Interviewer: The target is a bacterial HIT domain-containing protein: MKTEDFYCEEVLSGKTAVKKVMETENVLAYHHTNPYYPVHIVAIPKKHIPSLLSLEEEDDALLLELFSVIKTVAAQVKAEHGACRVLTNLGTYQDSKHLHWHIAFGKPLK

The starting nanobody, numbered sequentially along its chain, is: QWQLVESGGGLVQAGGSLRLSCTASGFTFSEYAMGWYRQTAGNEREWVAMIANFGLTSYADSVKGRFTISRDNAKNTVYLQMNSLKPEDTAVYYCATLRLVSPNSDSWGQGTPVTVSS

The predicted pose of the binder on its target:
């Protein structure tokens, strides 16, 4: 089933079990459920935010928390593998209208 | 070689306290976030607490307010102070870095058993 917000409807609701990497009050990082990199972790705010461009001033504290999680995970990926890509997609590159960050290493699997 | 050695477990009455320690070697400890996990027989390991290299902490809801994670980078050691222990806290406790890869690369230590009696 295709949804507008896979992360709220499947992951945060608990409908789809995920292997958590790190969790804070307002942020979740977990192993991608259908990875296309050998190391592929997703970090999401628990609040529904459609994309990077949807962030408002009221979200400043959440954004700092989100980047703290991203930084923590990315630092370890880099330490273990020597490199790390960190990205978020916009527009037609987004699979779901919930802000999510890919923290990844390696050649694409697919 | 990476090594993580947990200690400090034991038998304790409900309402009691224990302090677990985990000493790390073989990697630059200060660059890594550290976590505590626990496992009961027949169940998956569950995350308990995490501390980032820059100090951010987070806790599972079941232990929030009772457990405190801390670290001493000079000693390559992460701690879990467990207060107000309940029988449901009975488990083998493990420390680890964040679990980034390798579905069957078991880098877990032996763990430290904690038993909380009624």

Designer: All structures and outcomes here come from computation, with none measured experimentally.

Interviewer: What does glutamate in place of Arg99 do, in the binder's CDR3?

Designer: Arg99 hydrogen-bonds through its backbone to target His31. The substitution is predicted to weaken binding greatly, so the starting design remains our baseline. No reliable bound arrangement emerges. Glutamate has the same backbone, which suggests the arginine side chain matters too.

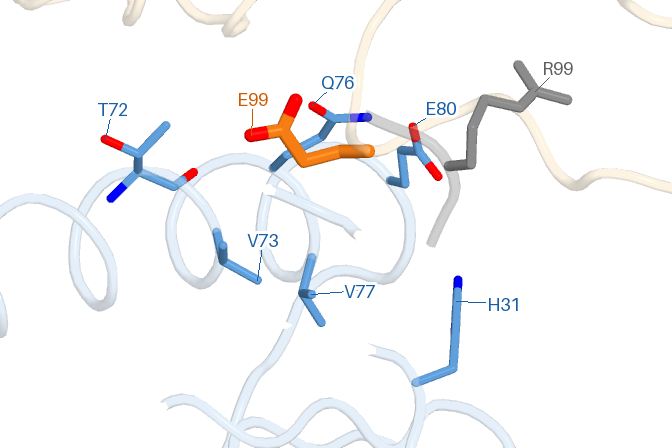
Glutamate (orange) in place of Arg99 (gray), overlaid on the baseline pose, with target residues including His31 and Glu80 in blue. Only one of the repeated predictions is pictured each time, with dashes for its possible hydrogen bonds; only those that persist from model to model count as bonds in the text.

Interviewer: And alanine in place of Ser58, with glycine in place of Val101?

Designer: Ser58, in CDR2, hydrogen-bonds to the backbone of target Glu23 and rests against Thr24. Val101, in CDR3, only grazes target His31, Pro38, Val39, Glu80 and His81. The pair is computed to be favorable and enters the baseline. Ala58 keeps the Thr24 contact without the hydrogen bond, while Gly101 just brushes His31. Smaller residues may help the loops settle, but neither can be credited alone.

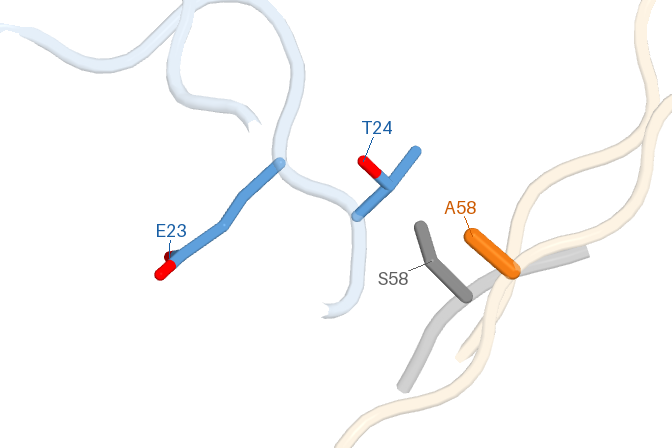
Alanine in place of Ser58, with target Glu23 and Thr24.

Interviewer: What about phenylalanine in place of Met50, plus leucine in place of Arg99?

Designer: Met50, in CDR2, lies against target Met22, and Arg99 has its backbone bond to His31. This design is expected to be a much weaker binder, and its placement is uncertain. Losing arginine again is a plausible cause, though this pair cannot separate the effects.

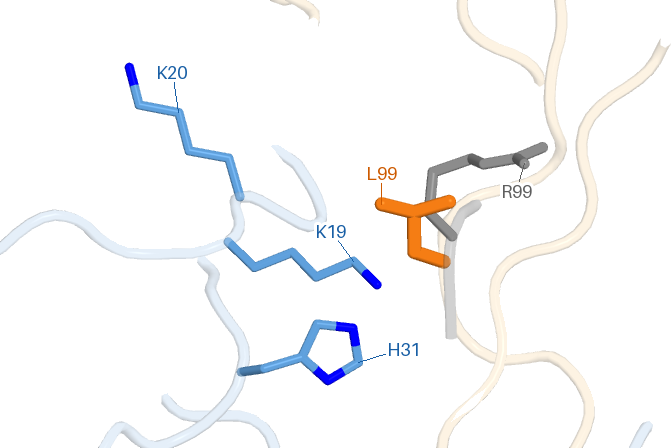
Leucine in place of Arg99, with target Lys19, Lys20 and His31.

Interviewer: How does serine in place of Tyr32 fare?

Designer: Tyr32, in CDR1, lies across Gln76, Ala79 and Glu80 on a target helix. Serine is predicted to weaken binding sharply, and tyrosine stays. The model finds no convincing complex. Probably a short polar side chain cannot replace the ring's broad cover of the helix.

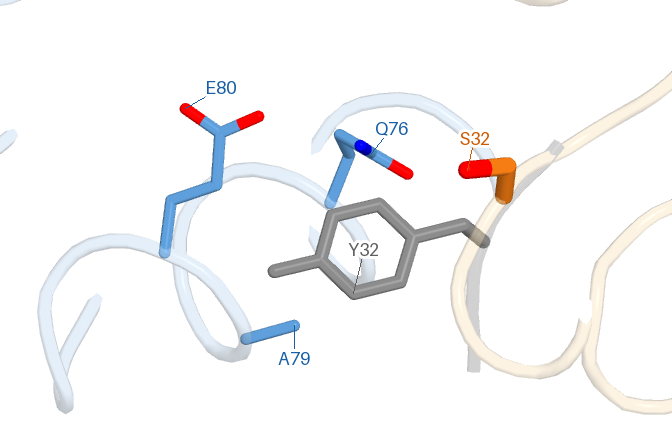
Serine in place of Tyr32, with target Gln76, Ala79 and Glu80.

Interviewer: Take histidine in place of Leu98 and asparagine in place of Ser105, both in CDR3.

Designer: Leu98 nestles among target Val21, Thr72, Val73 and Gln76, and its backbone hydrogen-bonds to Gln76. Ser105 only skims Gln76 and Glu80. The combination is computed to be highly unfavorable and is dropped. With no trustworthy structure, I can only suspect that polar histidine suits this largely nonpolar patch poorly; asparagine may also contribute.

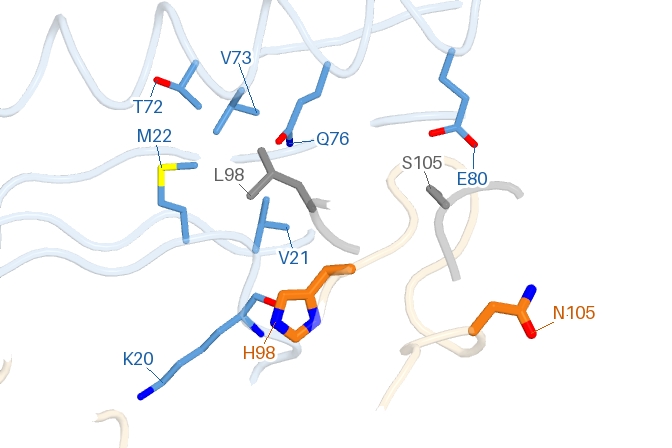
Histidine in place of Leu98 and asparagine in place of Ser105, with target residues including Val21, Val73, Gln76 and Glu80.

Interviewer: What happens with phenylalanine in place of Leu56?

Designer: Leu56, in CDR2, touches target Met22 and Ser68. Phenylalanine is predicted to strengthen binding and joins the baseline. It keeps those contacts and also reaches target Thr24, so the larger, flat side chain probably buries more surface.

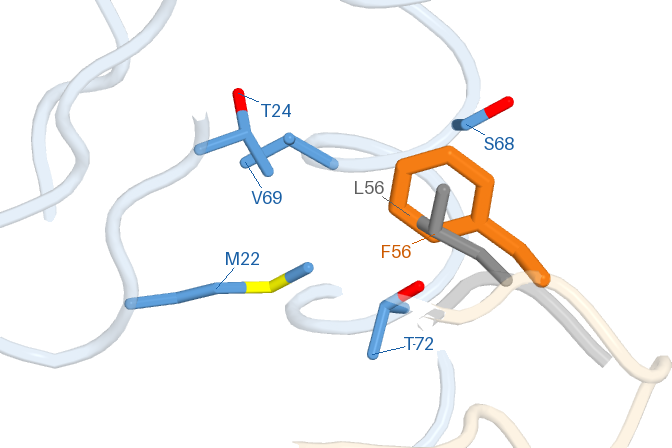
Phenylalanine in place of Leu56, with target residues including Met22, Thr24 and Ser68.

Interviewer: And tyrosine in place of Glu31, with glutamine in place of Ala33?

Designer: Both CDR1 residues make only glancing contact, Glu31 with target Ala75 and Ala79, and Ala33 with Thr72 and Gln76. A far weaker binder is expected, so neither substitution is kept. The design has no dependable placement. Added bulk might crowd the helix, but the contacts do not settle the cause.

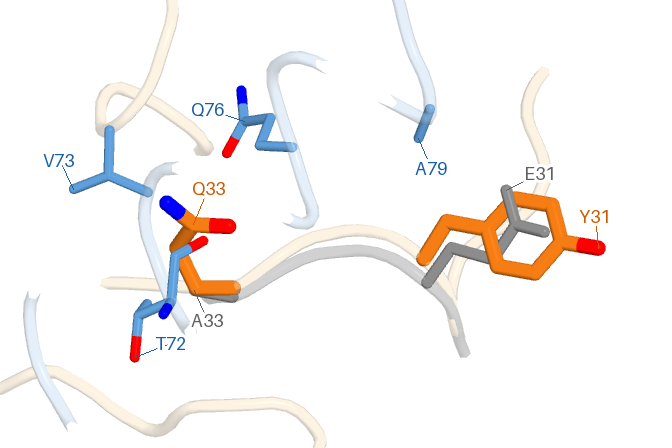
Tyrosine in place of Glu31 and glutamine in place of Ala33, overlaid on the baseline pose, with target Thr72, Val73, Gln76 and Ala79.

Interviewer: What does phenylalanine in place of Met50 do by itself?

Designer: Met50 contacts target Met22. Predicted binding is essentially unchanged, and the baseline keeps methionine. The ring meets Met22 too, so either hydrophobic side chain seems adequate. That points toward the loss of Arg99 as the trouble in the earlier pair.

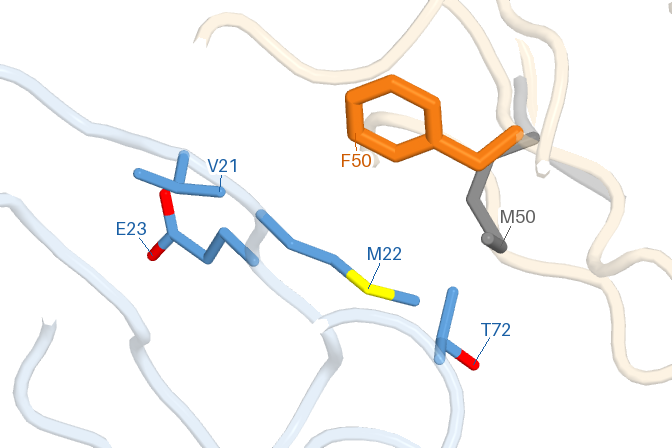
Phenylalanine in place of Met50, with target Val21, Met22, Glu23 and Thr72.

Interviewer: How about tryptophan in place of Phe54, with valine in place of Gly101?

Designer: Phe54, in CDR2, sits against target Ser68, Lys71 and Thr72, while Gly101 grazes His31. Together they are computed to be very unfavorable substitutions, and the baseline stands. Trp54 still touches Ser68 and Lys71 and hydrogen-bonds to Thr72. Val101 meets target Val39, and framework Trp47 meets target Thr24. However, binder Thr97 loses its hydrogen bond to Gln76, and binder Asp61 approaches target Glu25, another negative charge. The extra bulk may shift the binder at a cost the new contacts cannot repay.

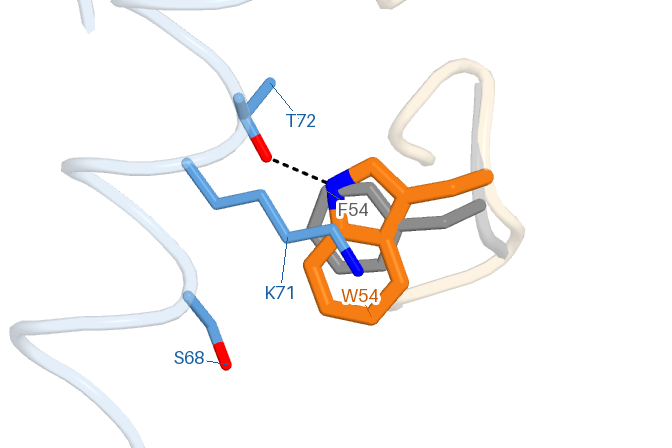
Tryptophan in place of Phe54, with target Ser68, Lys71 and Thr72.

Interviewer: What comes of histidine in place of Asn53?

Designer: Asn53, in CDR2, has only faint contact with target Ala75. This design is expected to be a stronger binder and becomes the baseline. His53 lightly brushes target Lys71 as well as Ala75, but such marginal contacts do not explain the gain.

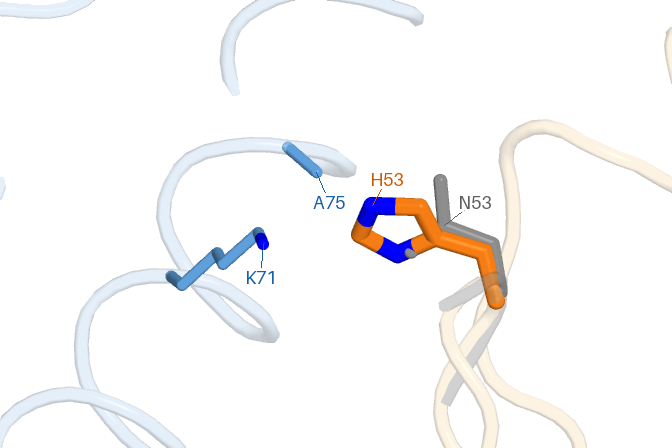
Histidine in place of Asn53, with target Lys71 and Ala75.

Interviewer: And tryptophan in place of Phe54, now with glycine in place of Leu100?

Designer: In this baseline Phe54 touches target Ser68 and Lys71, and Leu100, in CDR3, leans on Gln76 and Val77. The pair is predicted to weaken binding severely and is set aside. No credible complex appears. Glycine removes a hydrophobic side chain and may loosen the loop, though tryptophan could share the blame.

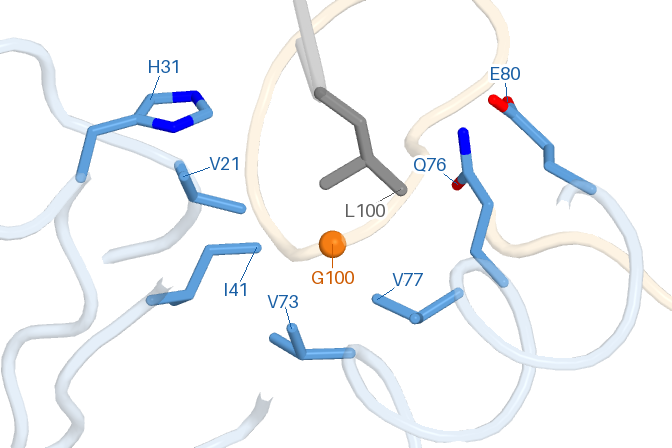
Glycine in place of Leu100, overlaid on the baseline pose, with target residues including Ile41, Gln76 and Val77.

Interviewer: What about glutamine in place of Phe56?

Designer: Phe56 spans target Met22, Thr24 and Ser68. Glutamine is computed to be strongly unfavorable, so the ring stays. Gln56 hydrogen-bonds to Ser68 but gives up the ring's packing, and binder Ala58 loses contact with Thr24. This spot apparently rewards hydrophobic coverage over a polar bond.

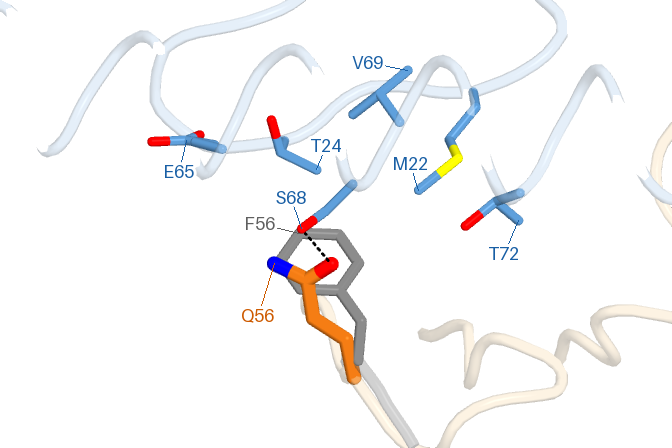
Glutamine in place of Phe56, with target residues including Met22, Thr24 and Ser68.

Interviewer: How does valine in place of Leu100 compare?

Designer: Leu100 rests against target Gln76 and Val77. Valine is predicted to weaken binding and is not adopted. It keeps those contacts and adds target Ile41, while binder Trp47 picks up target Glu23. The contacts therefore do not explain the loss; perhaps the shorter, beta-branched shape fits less comfortably.

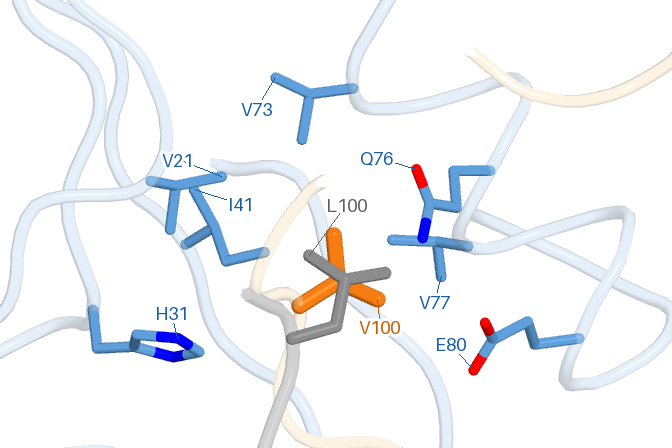
Valine in place of Leu100, with target residues including Ile41, Gln76 and Val77.

Interviewer: And asparagine in place of Tyr32?

Designer: Tyr32 covers target Gln76, Ala79 and Glu80. The design is expected to be a much weaker binder, leaving the baseline unchanged. Asn32 and the backbone of binder Ala33 form hydrogen bonds to Gln76, but the ring's packing and Leu98's backbone bond to Gln76 disappear. As with serine, a small polar residue seems unable to replace the aromatic surface.

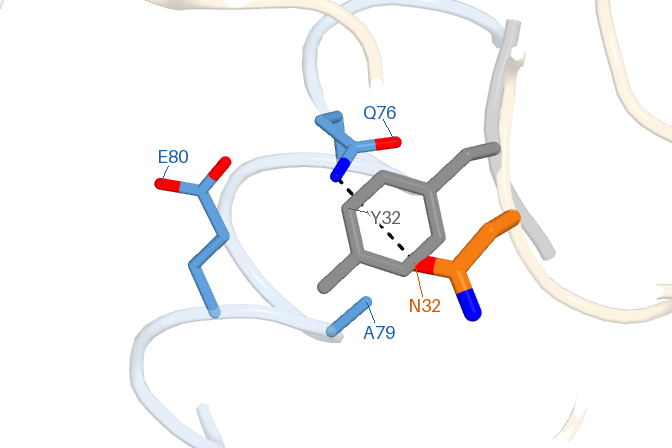
Asparagine in place of Tyr32, with target Gln76, Ala79 and Glu80.

Interviewer: What does proline in place of Leu98 do?

Designer: Leu98 contacts target Val21, Thr72, Val73 and Gln76, with a backbone bond to Gln76. Proline is computed to be very unfavorable, and leucine stays. Pro98 touches only Gln76 and lacks the amide hydrogen a backbone needs to donate a bond. Binder Phe56 loses Met22, while binder Thr97 and Ser102 lose hydrogen bonds to Gln76 and Glu80, respectively. Binder Ala33 gains a backbone bond to Gln76 and Trp47 meets Glu23, but removing leucine seems to unsettle the wider interface.

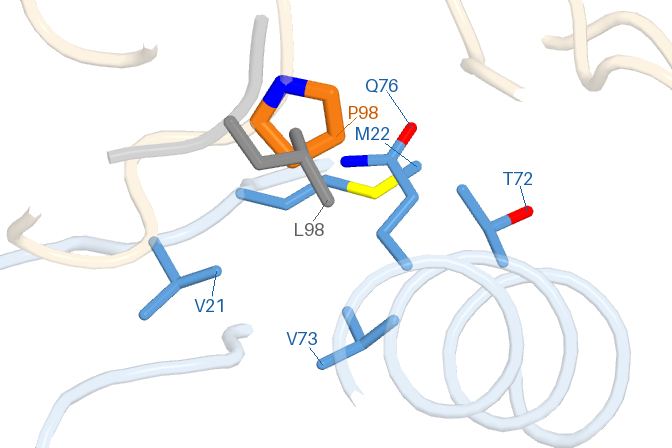
Proline in place of Leu98, with target Val21, Met22, Thr72, Val73 and Gln76.

Interviewer: What about serine in place of Leu100?

Designer: Leu100 lies against target Gln76 and Val77. Serine is predicted to weaken binding greatly and is not kept. The model cannot place this binder with confidence. Alongside valine's milder loss, that suggests both hydrophobicity and side-chain length matter here.

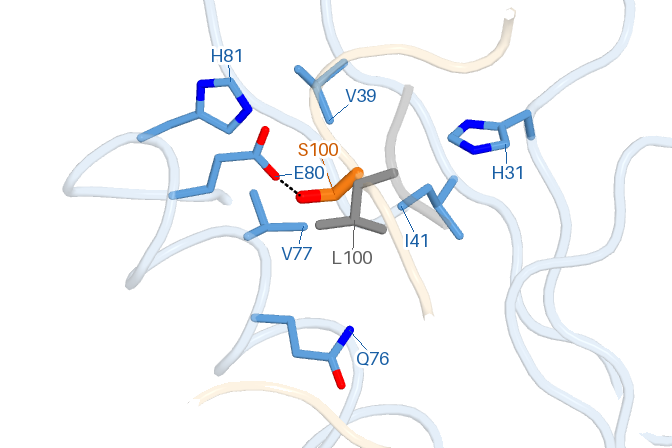
Serine in place of Leu100, with target residues including Ile41, Gln76 and Val77.

Interviewer: Which design comes out best overall?

Designer: The one with histidine in place of Asn53, phenylalanine in place of Leu56, alanine in place of Ser58 and glycine in place of Val101. It is expected to be a much stronger binder than the start, with moderate confidence in its modelled interface. Its sequence is: QWQLVESGGGLVQAGGSLRLSCTASGFTFSEYAMGWYRQTAGNEREWVAMIAHFGFTAYADSVKGRFTISRDNAKNTVYLQMNSLKPEDTAVYYCATLRLGSPNSDSWGQGTPVTVSS

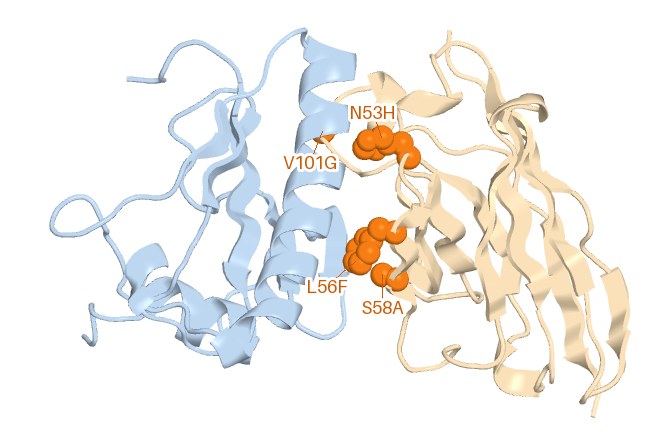
The final complex, with the target pale blue, the binder pale orange and side chains that differ from the start as orange spheres.

Interviewer: So what does this target want from a binder?

Designer: The predictions favor hydrophobic coverage of the target helix from Ser68 to Glu80 and the neighboring strand from Val21 to Thr24. On the binder, that means aromatic rings at 32 and 56 and leucines at 98 and 100. They also favor keeping Arg99, probably Phe54, and the hydrogen bonds from Thr97 and the Leu98 backbone to target Gln76. Binder position 50 accepts methionine or phenylalanine, histidine is preferred at 53, and Ala58 with Gly101 is favored as a pair.

The predictions argue against trading packing for a polar side chain, even one that gains a hydrogen bond, and against proline at 98. Extra bulk at 31, 33, 54 and 101 also looks risky, though that evidence comes only from paired substitutions.